The target is an FMN dependent NADH:quinone oxidoreductase from Oceanospirillales.

Target sequence: MATLLHIRSSIFGDSGQSSVLANDFITQWHLNHDKAEVVTRDLISDPLPLLDAELVSALVSSAESRTAKQQSIVNLANRLLAEVRSADQILIGVPMYNFGIPVQMKAWFDLLARSGVTFKYTDQGSVGLLEDKPVVLIATRGGQYKDGGYDFQIPFVKQFLGFLGLKDVRTVYAEGLNMGEPTQAESLSAARAELQS

Starting binder: GIDIEKIVNSDETIKEALDYLLNKGYTEEQIARAVKHQAKVYSEEQLKEMLKGDLPEQILKVAILAIGYKRGRLPNILEKR

Here is the predicted structure of the unmutated complex.
Amino acid sequence: MATLLHIRSSIFGDSGQSSVLANDFITQWHLNHDKAEVVTRDLISDPLPLLDAELVSALVSSAESRTAKQQSIVNLANRLLAEVRSADQILIGVPMYNFGIPVQMKAWFDLLARSGVTFKYTDQGSVGLLEDKPVVLIATRGGQYKDGGYDFQIPFVKQFLGFLGLKDVRTVYAEGLNMGEPTQAESLSAARAELQS
Amino acid sequence: GIDIEKIVNSDETIKEALDYLLNKGYTEEQIARAVKHQAKVYSEEQLKEMLKGDLPEQILKVAILAIGYKRGRLPNILEKR
């Protein structure tokens, strides 16, 4: 069984360009594997709780002293972690909203970042604890940012994934999507071709 | 340009698309899953627009079969599902 974890984060749902481009990757996933499964987590339609003091307190609590609410939070975090651990590959739609990731994606990252579970500190610095596996990022944006020194979004995502132990990260960019038909069409065509490689 | 309606209405084109994918080494089950995925996530109009684009051949062949699937014109192997 080949399991793809597909993380969706477009506020436009199925019509968002990162979701549309992901469909091409998923088509190839089904073609490439005798037995294929796609586990989809849509961070917009099924939002995760935002990090706050209560959520942090739940994640560091002992099993013996947890309240029912704290246990519910830990169960959610454990489900997210299990999705990541069980996947053979991870596909993440990363639309740019106001220069950053969707806030709902930050919530997903925050629930994955657990001391002693997905990272640890040593006297040599931090060590990610997730087993490495291929991650594909579909980075969509209205303007053009990657070559101008103004893209802080994808570097942040890569650093966060690397902090957890996910270092095999490939980014497929679709830029200029709001800059008119020739630019948009060329960018989408190139992204689609790259996703099929 | 290309007459997309003539292409997608041709039983020969549908058969050619299936044969192409089988000759690439994909199994009937792999093809059926890919076709059903595209048929679920794309409208027929979006699939026709994809056929005008510069996409990898295997993706174009799946799109042709997905249109055929939506129109009830697919070979029986994709109905075994």

Every structure and outcome here is computed, and none is measured in a lab.

The first step changes the binder's arginine 33 to leucine. The arginine rests against target His30 and hydrogen-bonds to the backbone of His30, His33 and Asp34. Can this variant out-bind the template, meaning the best design so far? No, it is predicted to fall short. Leucine keeps the His30 contact, but its side chain cannot hydrogen-bond, which probably explains the loss.

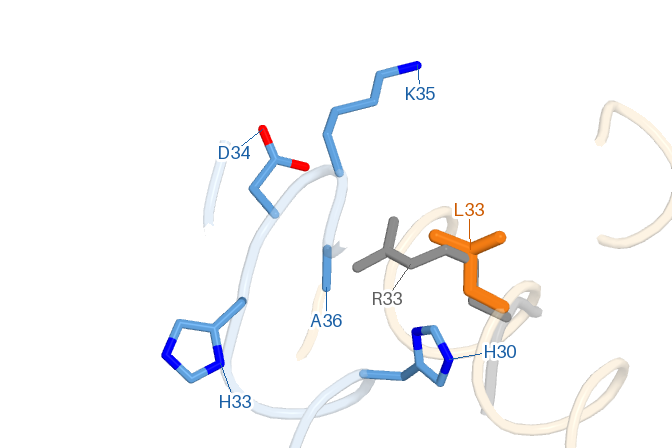
Arginine 33 to leucine, with the old side chain gray, the new one orange, and target residues including His30, His33 and Asp34 blue. These views use one predicted model apiece and draw its polar contacts as dashes; the description keeps to bonds found in a majority of the models.

Binder Tyr42, in a loop, lies against target Asn23 and hydrogen-bonds to Asp24 and the Val20 backbone. What does changing tyrosine 42 to lysine do to target engagement? The prediction is much weaker engagement. Lysine forms a salt bridge with Asp24 but sits near the target's positive Arg192, and the binder shifts, losing contacts elsewhere. Repulsion and the missing ring may both contribute.

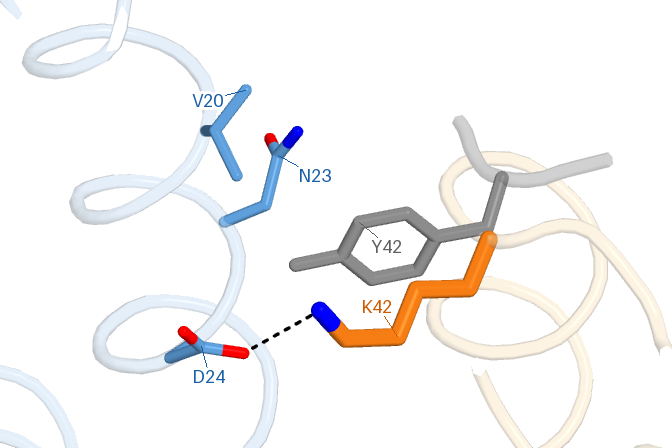
Tyrosine 42 to lysine, beside target Val20, Asn23 and Asp24.

Back at the residue that bonds to the target backbone around His33, does changing arginine 33 to valine gain or lose affinity? It loses predicted affinity. Like leucine, valine only touches target His30, again suggesting that a greasy contact cannot replace hydrogen bonding here.

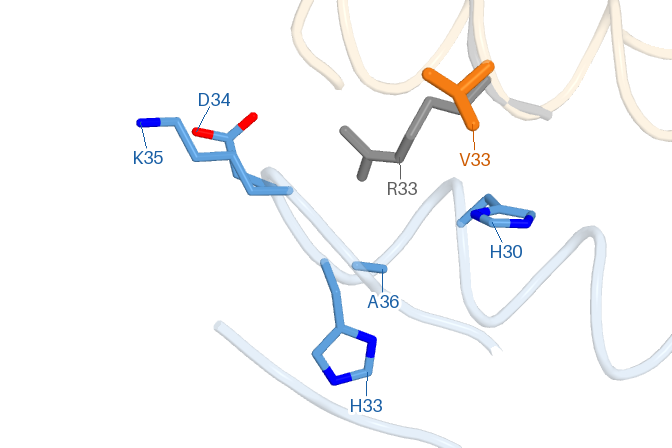
Arginine 33 to valine, beside target His30, His33 and Asp34.

Binder Pro56, in a loop, leans on target Gln196. Does changing proline 56 to methionine compromise binding? No, it is predicted to roughly match the template, which stays. Methionine keeps the contact and adds a hydrogen bond from its backbone to Gln196, with no evident benefit.

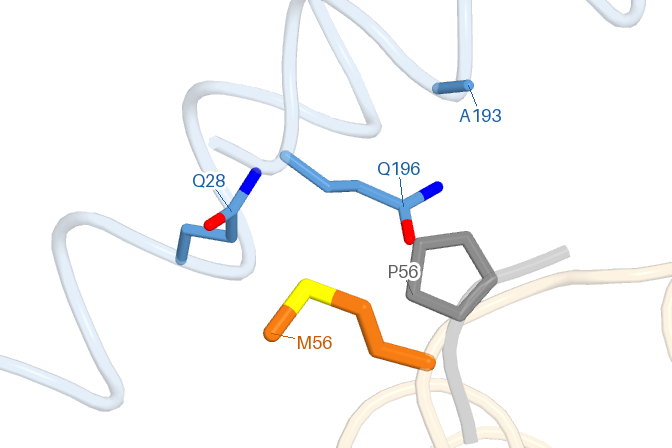
Proline 56 to methionine, beside target Gln28, Ala193 and Gln196.

Ala34, on the binder's third helix, sits against target Leu31. What should we expect from changing alanine 34 to leucine? Binding is expected to diminish sharply. No reliable bound arrangement emerges, perhaps because there is no room for a larger side chain.

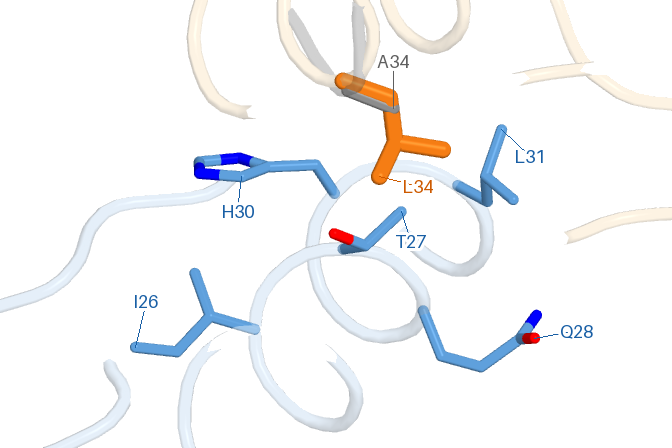
Alanine 34 to leucine, overlaid on the template's pose near target Thr27, His30 and Leu31.

Val62, on the binder's fifth helix, touches target Thr27 and Leu31. Does changing valine 62 to tryptophan make the binder less effective? Yes, far less effective in the prediction. The binder can no longer be placed with confidence, and the bulky rings plausibly hold the helices apart.

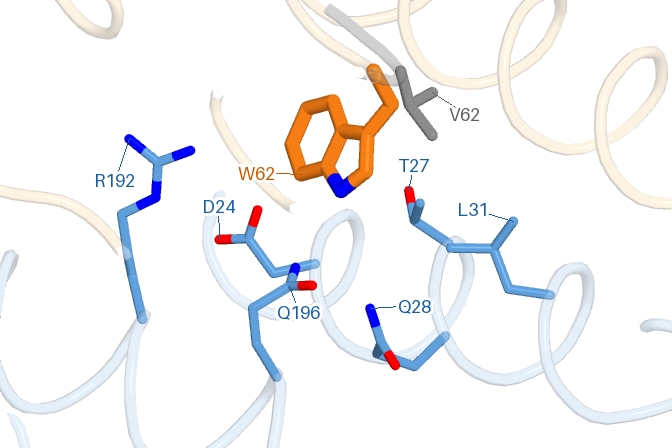
Valine 62 to tryptophan, beside target Thr27, Gln28 and Leu31.

The binder's loop residue Tyr26 hydrogen-bonds to target Gln28 and rests on Leu31. Can changing tyrosine 26 to tryptophan beat the template? No, predicted binding falls far short. The pose is too uncertain to read, though extra bulk and the missing hydroxyl are both possible causes.

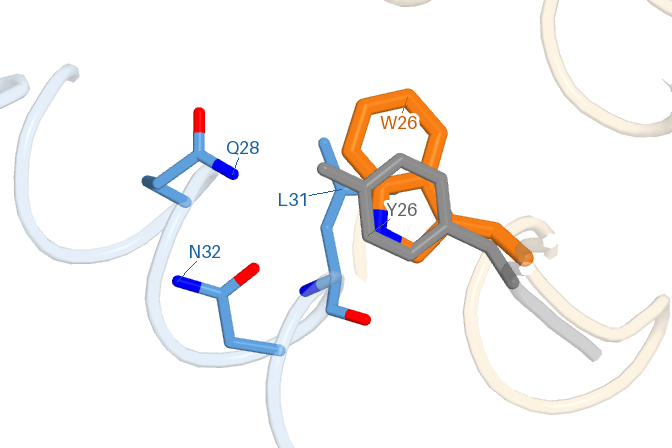
Tyrosine 26 to tryptophan, beside target Gln28, Leu31 and Asn32.

Val41, on the binder's third helix, contacts target Asn23. What follows from changing valine 41 to serine? Predicted engagement hardly changes, so the template stays. Serine only grazes Asn23, suggesting that the valine's contact contributes little.

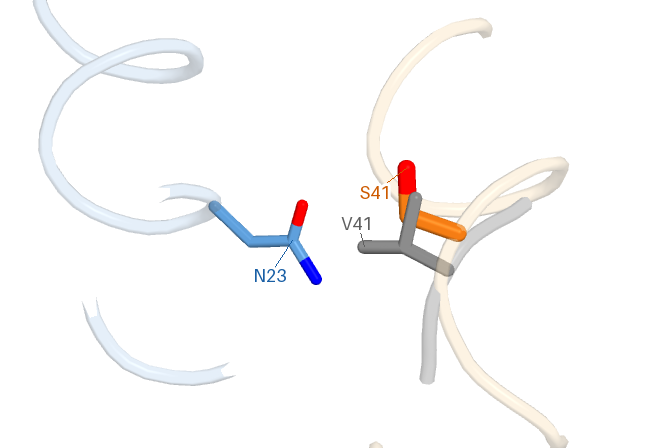
Valine 41 to serine, beside target Asn23.

The next step changes tyrosine 42 to phenylalanine, removing the hydroxyl that bonds to target Val20 and Asp24. Does affinity rise or fall? The prediction shows neither, and tyrosine stays. Phenylalanine still lies against target Asn23, so the ring seems sufficient in this template.

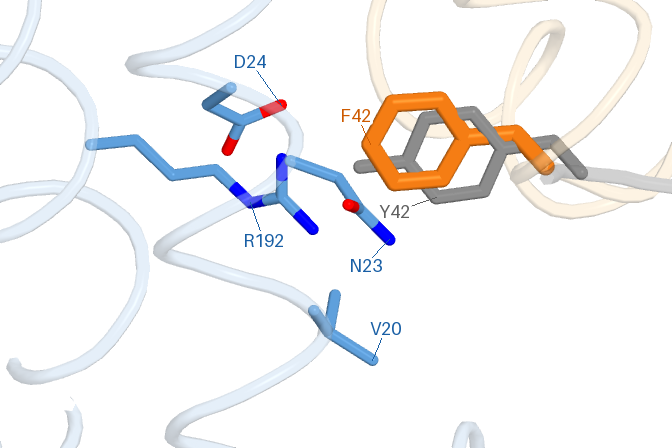
Tyrosine 42 to phenylalanine, beside target Val20, Asn23 and Asp24.

Gln58, on the binder's fifth helix, hydrogen-bonds to target Gln28 and touches Leu31. Does changing glutamine 58 to leucine compromise binding? No, it is a predicted improvement, and it becomes the template. Leucine itself merely brushes target Gln196. Elsewhere, binder Tyr42 and Asp54 gain hydrogen bonds to target Asn23 and Ser189 respectively, and binder Pro56 meets target Arg192. Meanwhile, binder His37 loses its bond to the Asn23 backbone, and binder Ile59 leaves Gln196. The benefit may come from this resettling, since leucine's own contacts don't explain it.

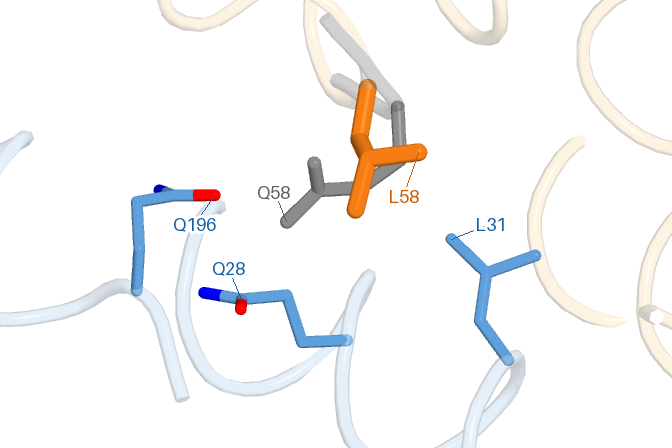
Glutamine 58 to leucine, beside target Gln28, Leu31 and Gln196.

Next door, binder Ile59 now sits against target Asp24 and Thr27. What is the expected effect of changing isoleucine 59 to serine? Binding is expected to drop steeply. Serine scarcely reaches target Gln28 and Gln196, and binder Tyr42 loses its bond to target Asn23. Isoleucine's hydrophobic bulk probably braces this part of the interface.

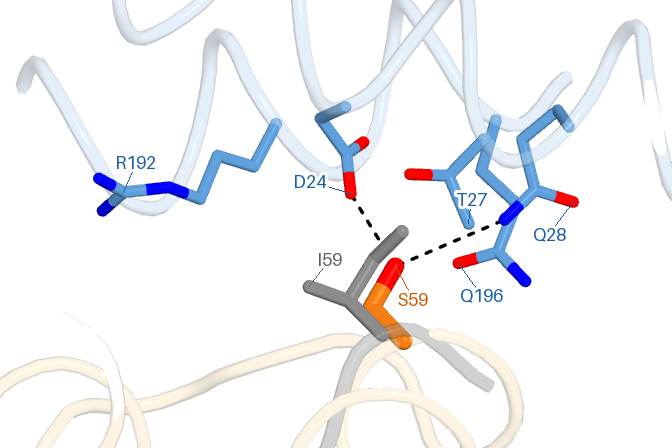
Isoleucine 59 to serine, beside target Asp24, Thr27, Gln28 and Gln196.

Gln30, on the binder's third helix, touches target Leu31 and His33 and hydrogen-bonds to their backbone. Does changing glutamine 30 to glutamate make the binder less effective? Yes, it is predicted to be much less effective. Glutamate keeps touching both but cannot donate those bonds, and its negative charge lands near target Asp34. Both effects likely hurt.

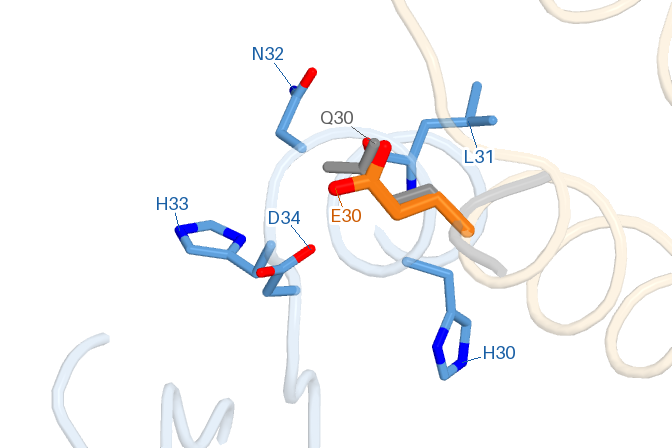
Glutamine 30 to glutamate, beside target Leu31, His33 and Asp34.

Binder Tyr42 now both rests on target Asn23 and hydrogen-bonds to it. Does changing tyrosine 42 to tryptophan gain or lose affinity? It loses predicted affinity. Tryptophan spreads across target Asp14, Val20 and Asn23, but the wider contact apparently fails to repay the lost bond.

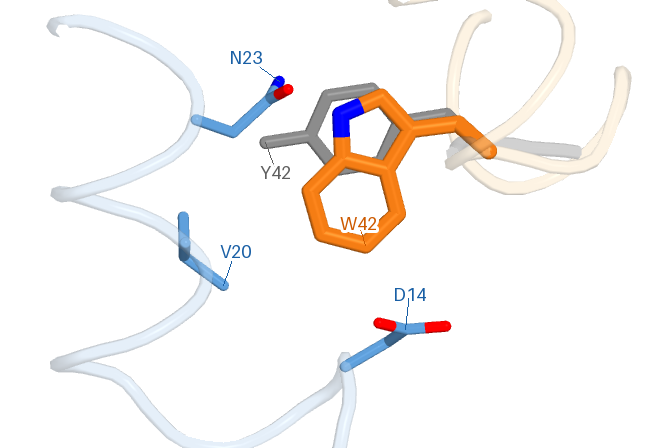
Tyrosine 42 to tryptophan, beside target Asp14, Val20 and Asn23.

His37, on the binder's third helix, nestles against target Ile26 and His30. Can changing histidine 37 to tyrosine outdo the template? Yes, it is predicted to bind better, and the edit is carried forward alongside Leu58. Tyrosine keeps both contacts and also touches and hydrogen-bonds to target Asn23. Its longer reach seems to outweigh a bond lost between binder Gln30 and the target's His33 backbone.

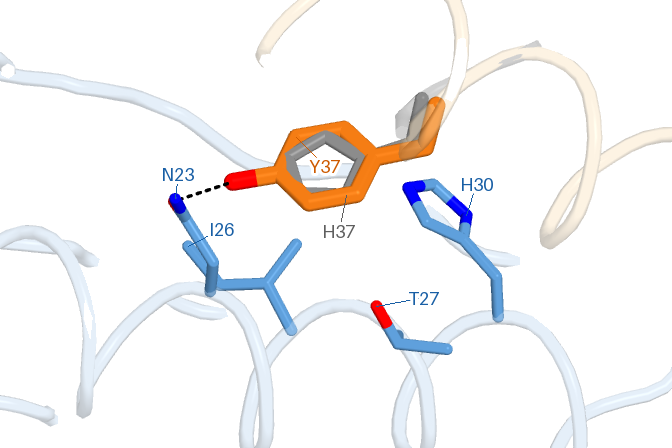
Histidine 37 to tyrosine, beside target Asn23, Ile26 and His30.

In this template, binder Tyr42 hydrogen-bonds to target Asn23 and the Val20 backbone. What does changing tyrosine 42 to phenylalanine do here? The prediction is much weaker engagement. The ring touches both residues but bonds to neither. This edit was neutral earlier, so the hydroxyl appears to matter once it engages Asn23. A result on one template need not transfer to another.

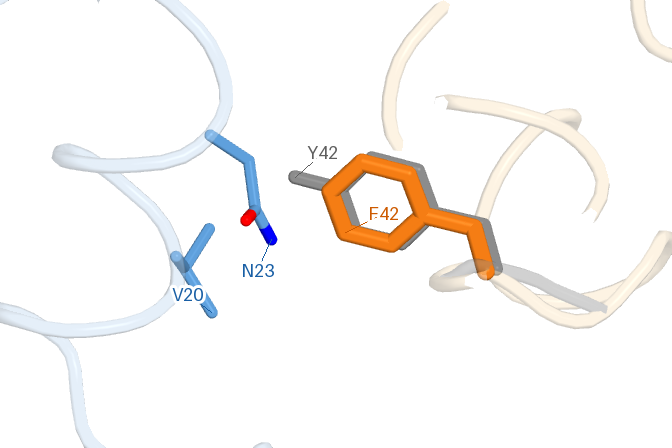
Tyrosine 42 to phenylalanine, beside target Val20 and Asn23.

Binder Arg33 now hydrogen-bonds to the side chain of target His30 as well as the backbone of His30, His33 and Asp34. Does changing arginine 33 to serine compromise binding? No, predicted binding is about level, and arginine stays. Serine touches and hydrogen-bonds to His30, and binder Gln30 gains a bond to Asp34, while binder Tyr26 and Tyr42 lose theirs to target Asn32 and Val20 respectively. Keeping a polar link may be what separates serine from leucine and valine, though those were tried on a different template.

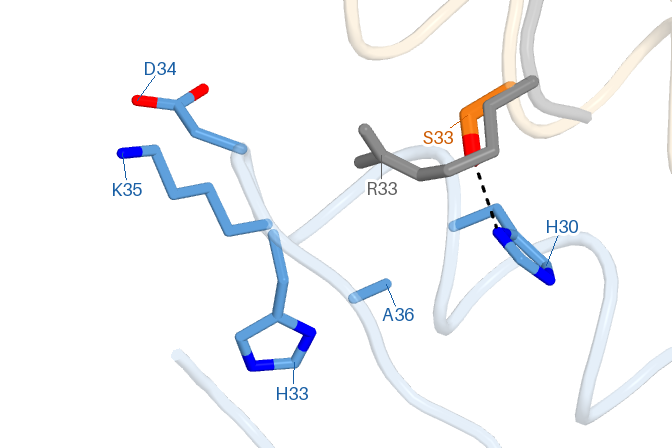
Arginine 33 to serine, beside target His30, His33 and Asp34.

Binder Ala34 still sits against target Leu31. What should we expect from changing alanine 34 to leucine on this template? Binding is expected to diminish sharply. Once again there is no trustworthy pose, consistent with a space too tight for leucine.

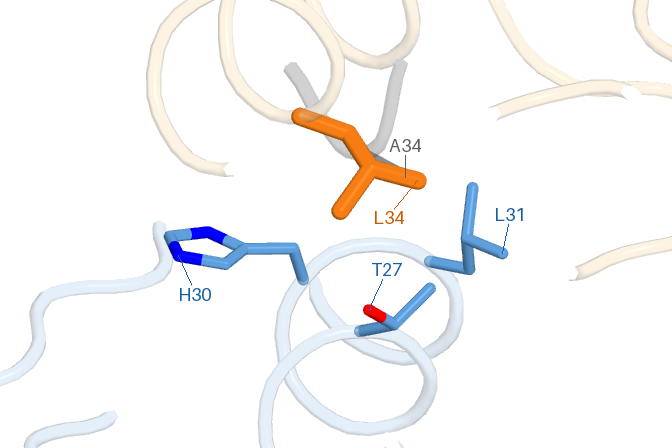
Alanine 34 to leucine, beside target Thr27, His30 and Leu31.

The best design combines glutamine 58 to leucine with histidine 37 to tyrosine. It is predicted to bind far better than the start, with a confidently modelled interface.

Final binder: GIDIEKIVNSDETIKEALDYLLNKGYTEEQIARAVKYQAKVYSEEQLKEMLKGDLPELILKVAILAIGYKRGRLPNILEKR

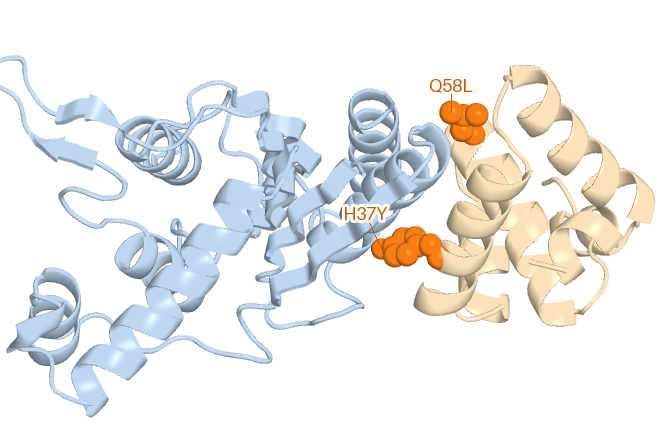
The final complex, with the target pale blue, the binder pale orange, and the edited Tyr37 and Leu58 side chains as orange spheres.

The predictions favor a binder that fits closely along the target helix from Val20 to Asn32, with hydrogen bonds at both ends. At one end, they favor tyrosines at binder positions 37 and 42, both bonding to target Asn23. At the other, they favor Tyr26, a neutral hydrogen-bond donor such as glutamine at 30, and arginine or serine at 33 facing target His30.

In between, target Thr27 and Leu31 appear to suit snug nonpolar partners: a small alanine at binder position 34, isoleucine at 59 and valine at 62. Leucine is favored over glutamine at 58, probably for indirect reasons, while positions 41 and 56 each tolerate the one edit tried.

The predictions argue against extra bulk at binder positions 26, 34 and 62, shrinking 59 to serine, purely greasy side chains at 33, and giving up tyrosine at 42 once it bonds to target Asn23. They also disfavor placing like charges together, as with glutamate at 30 near target Asp34 or lysine at 42 near target Arg192.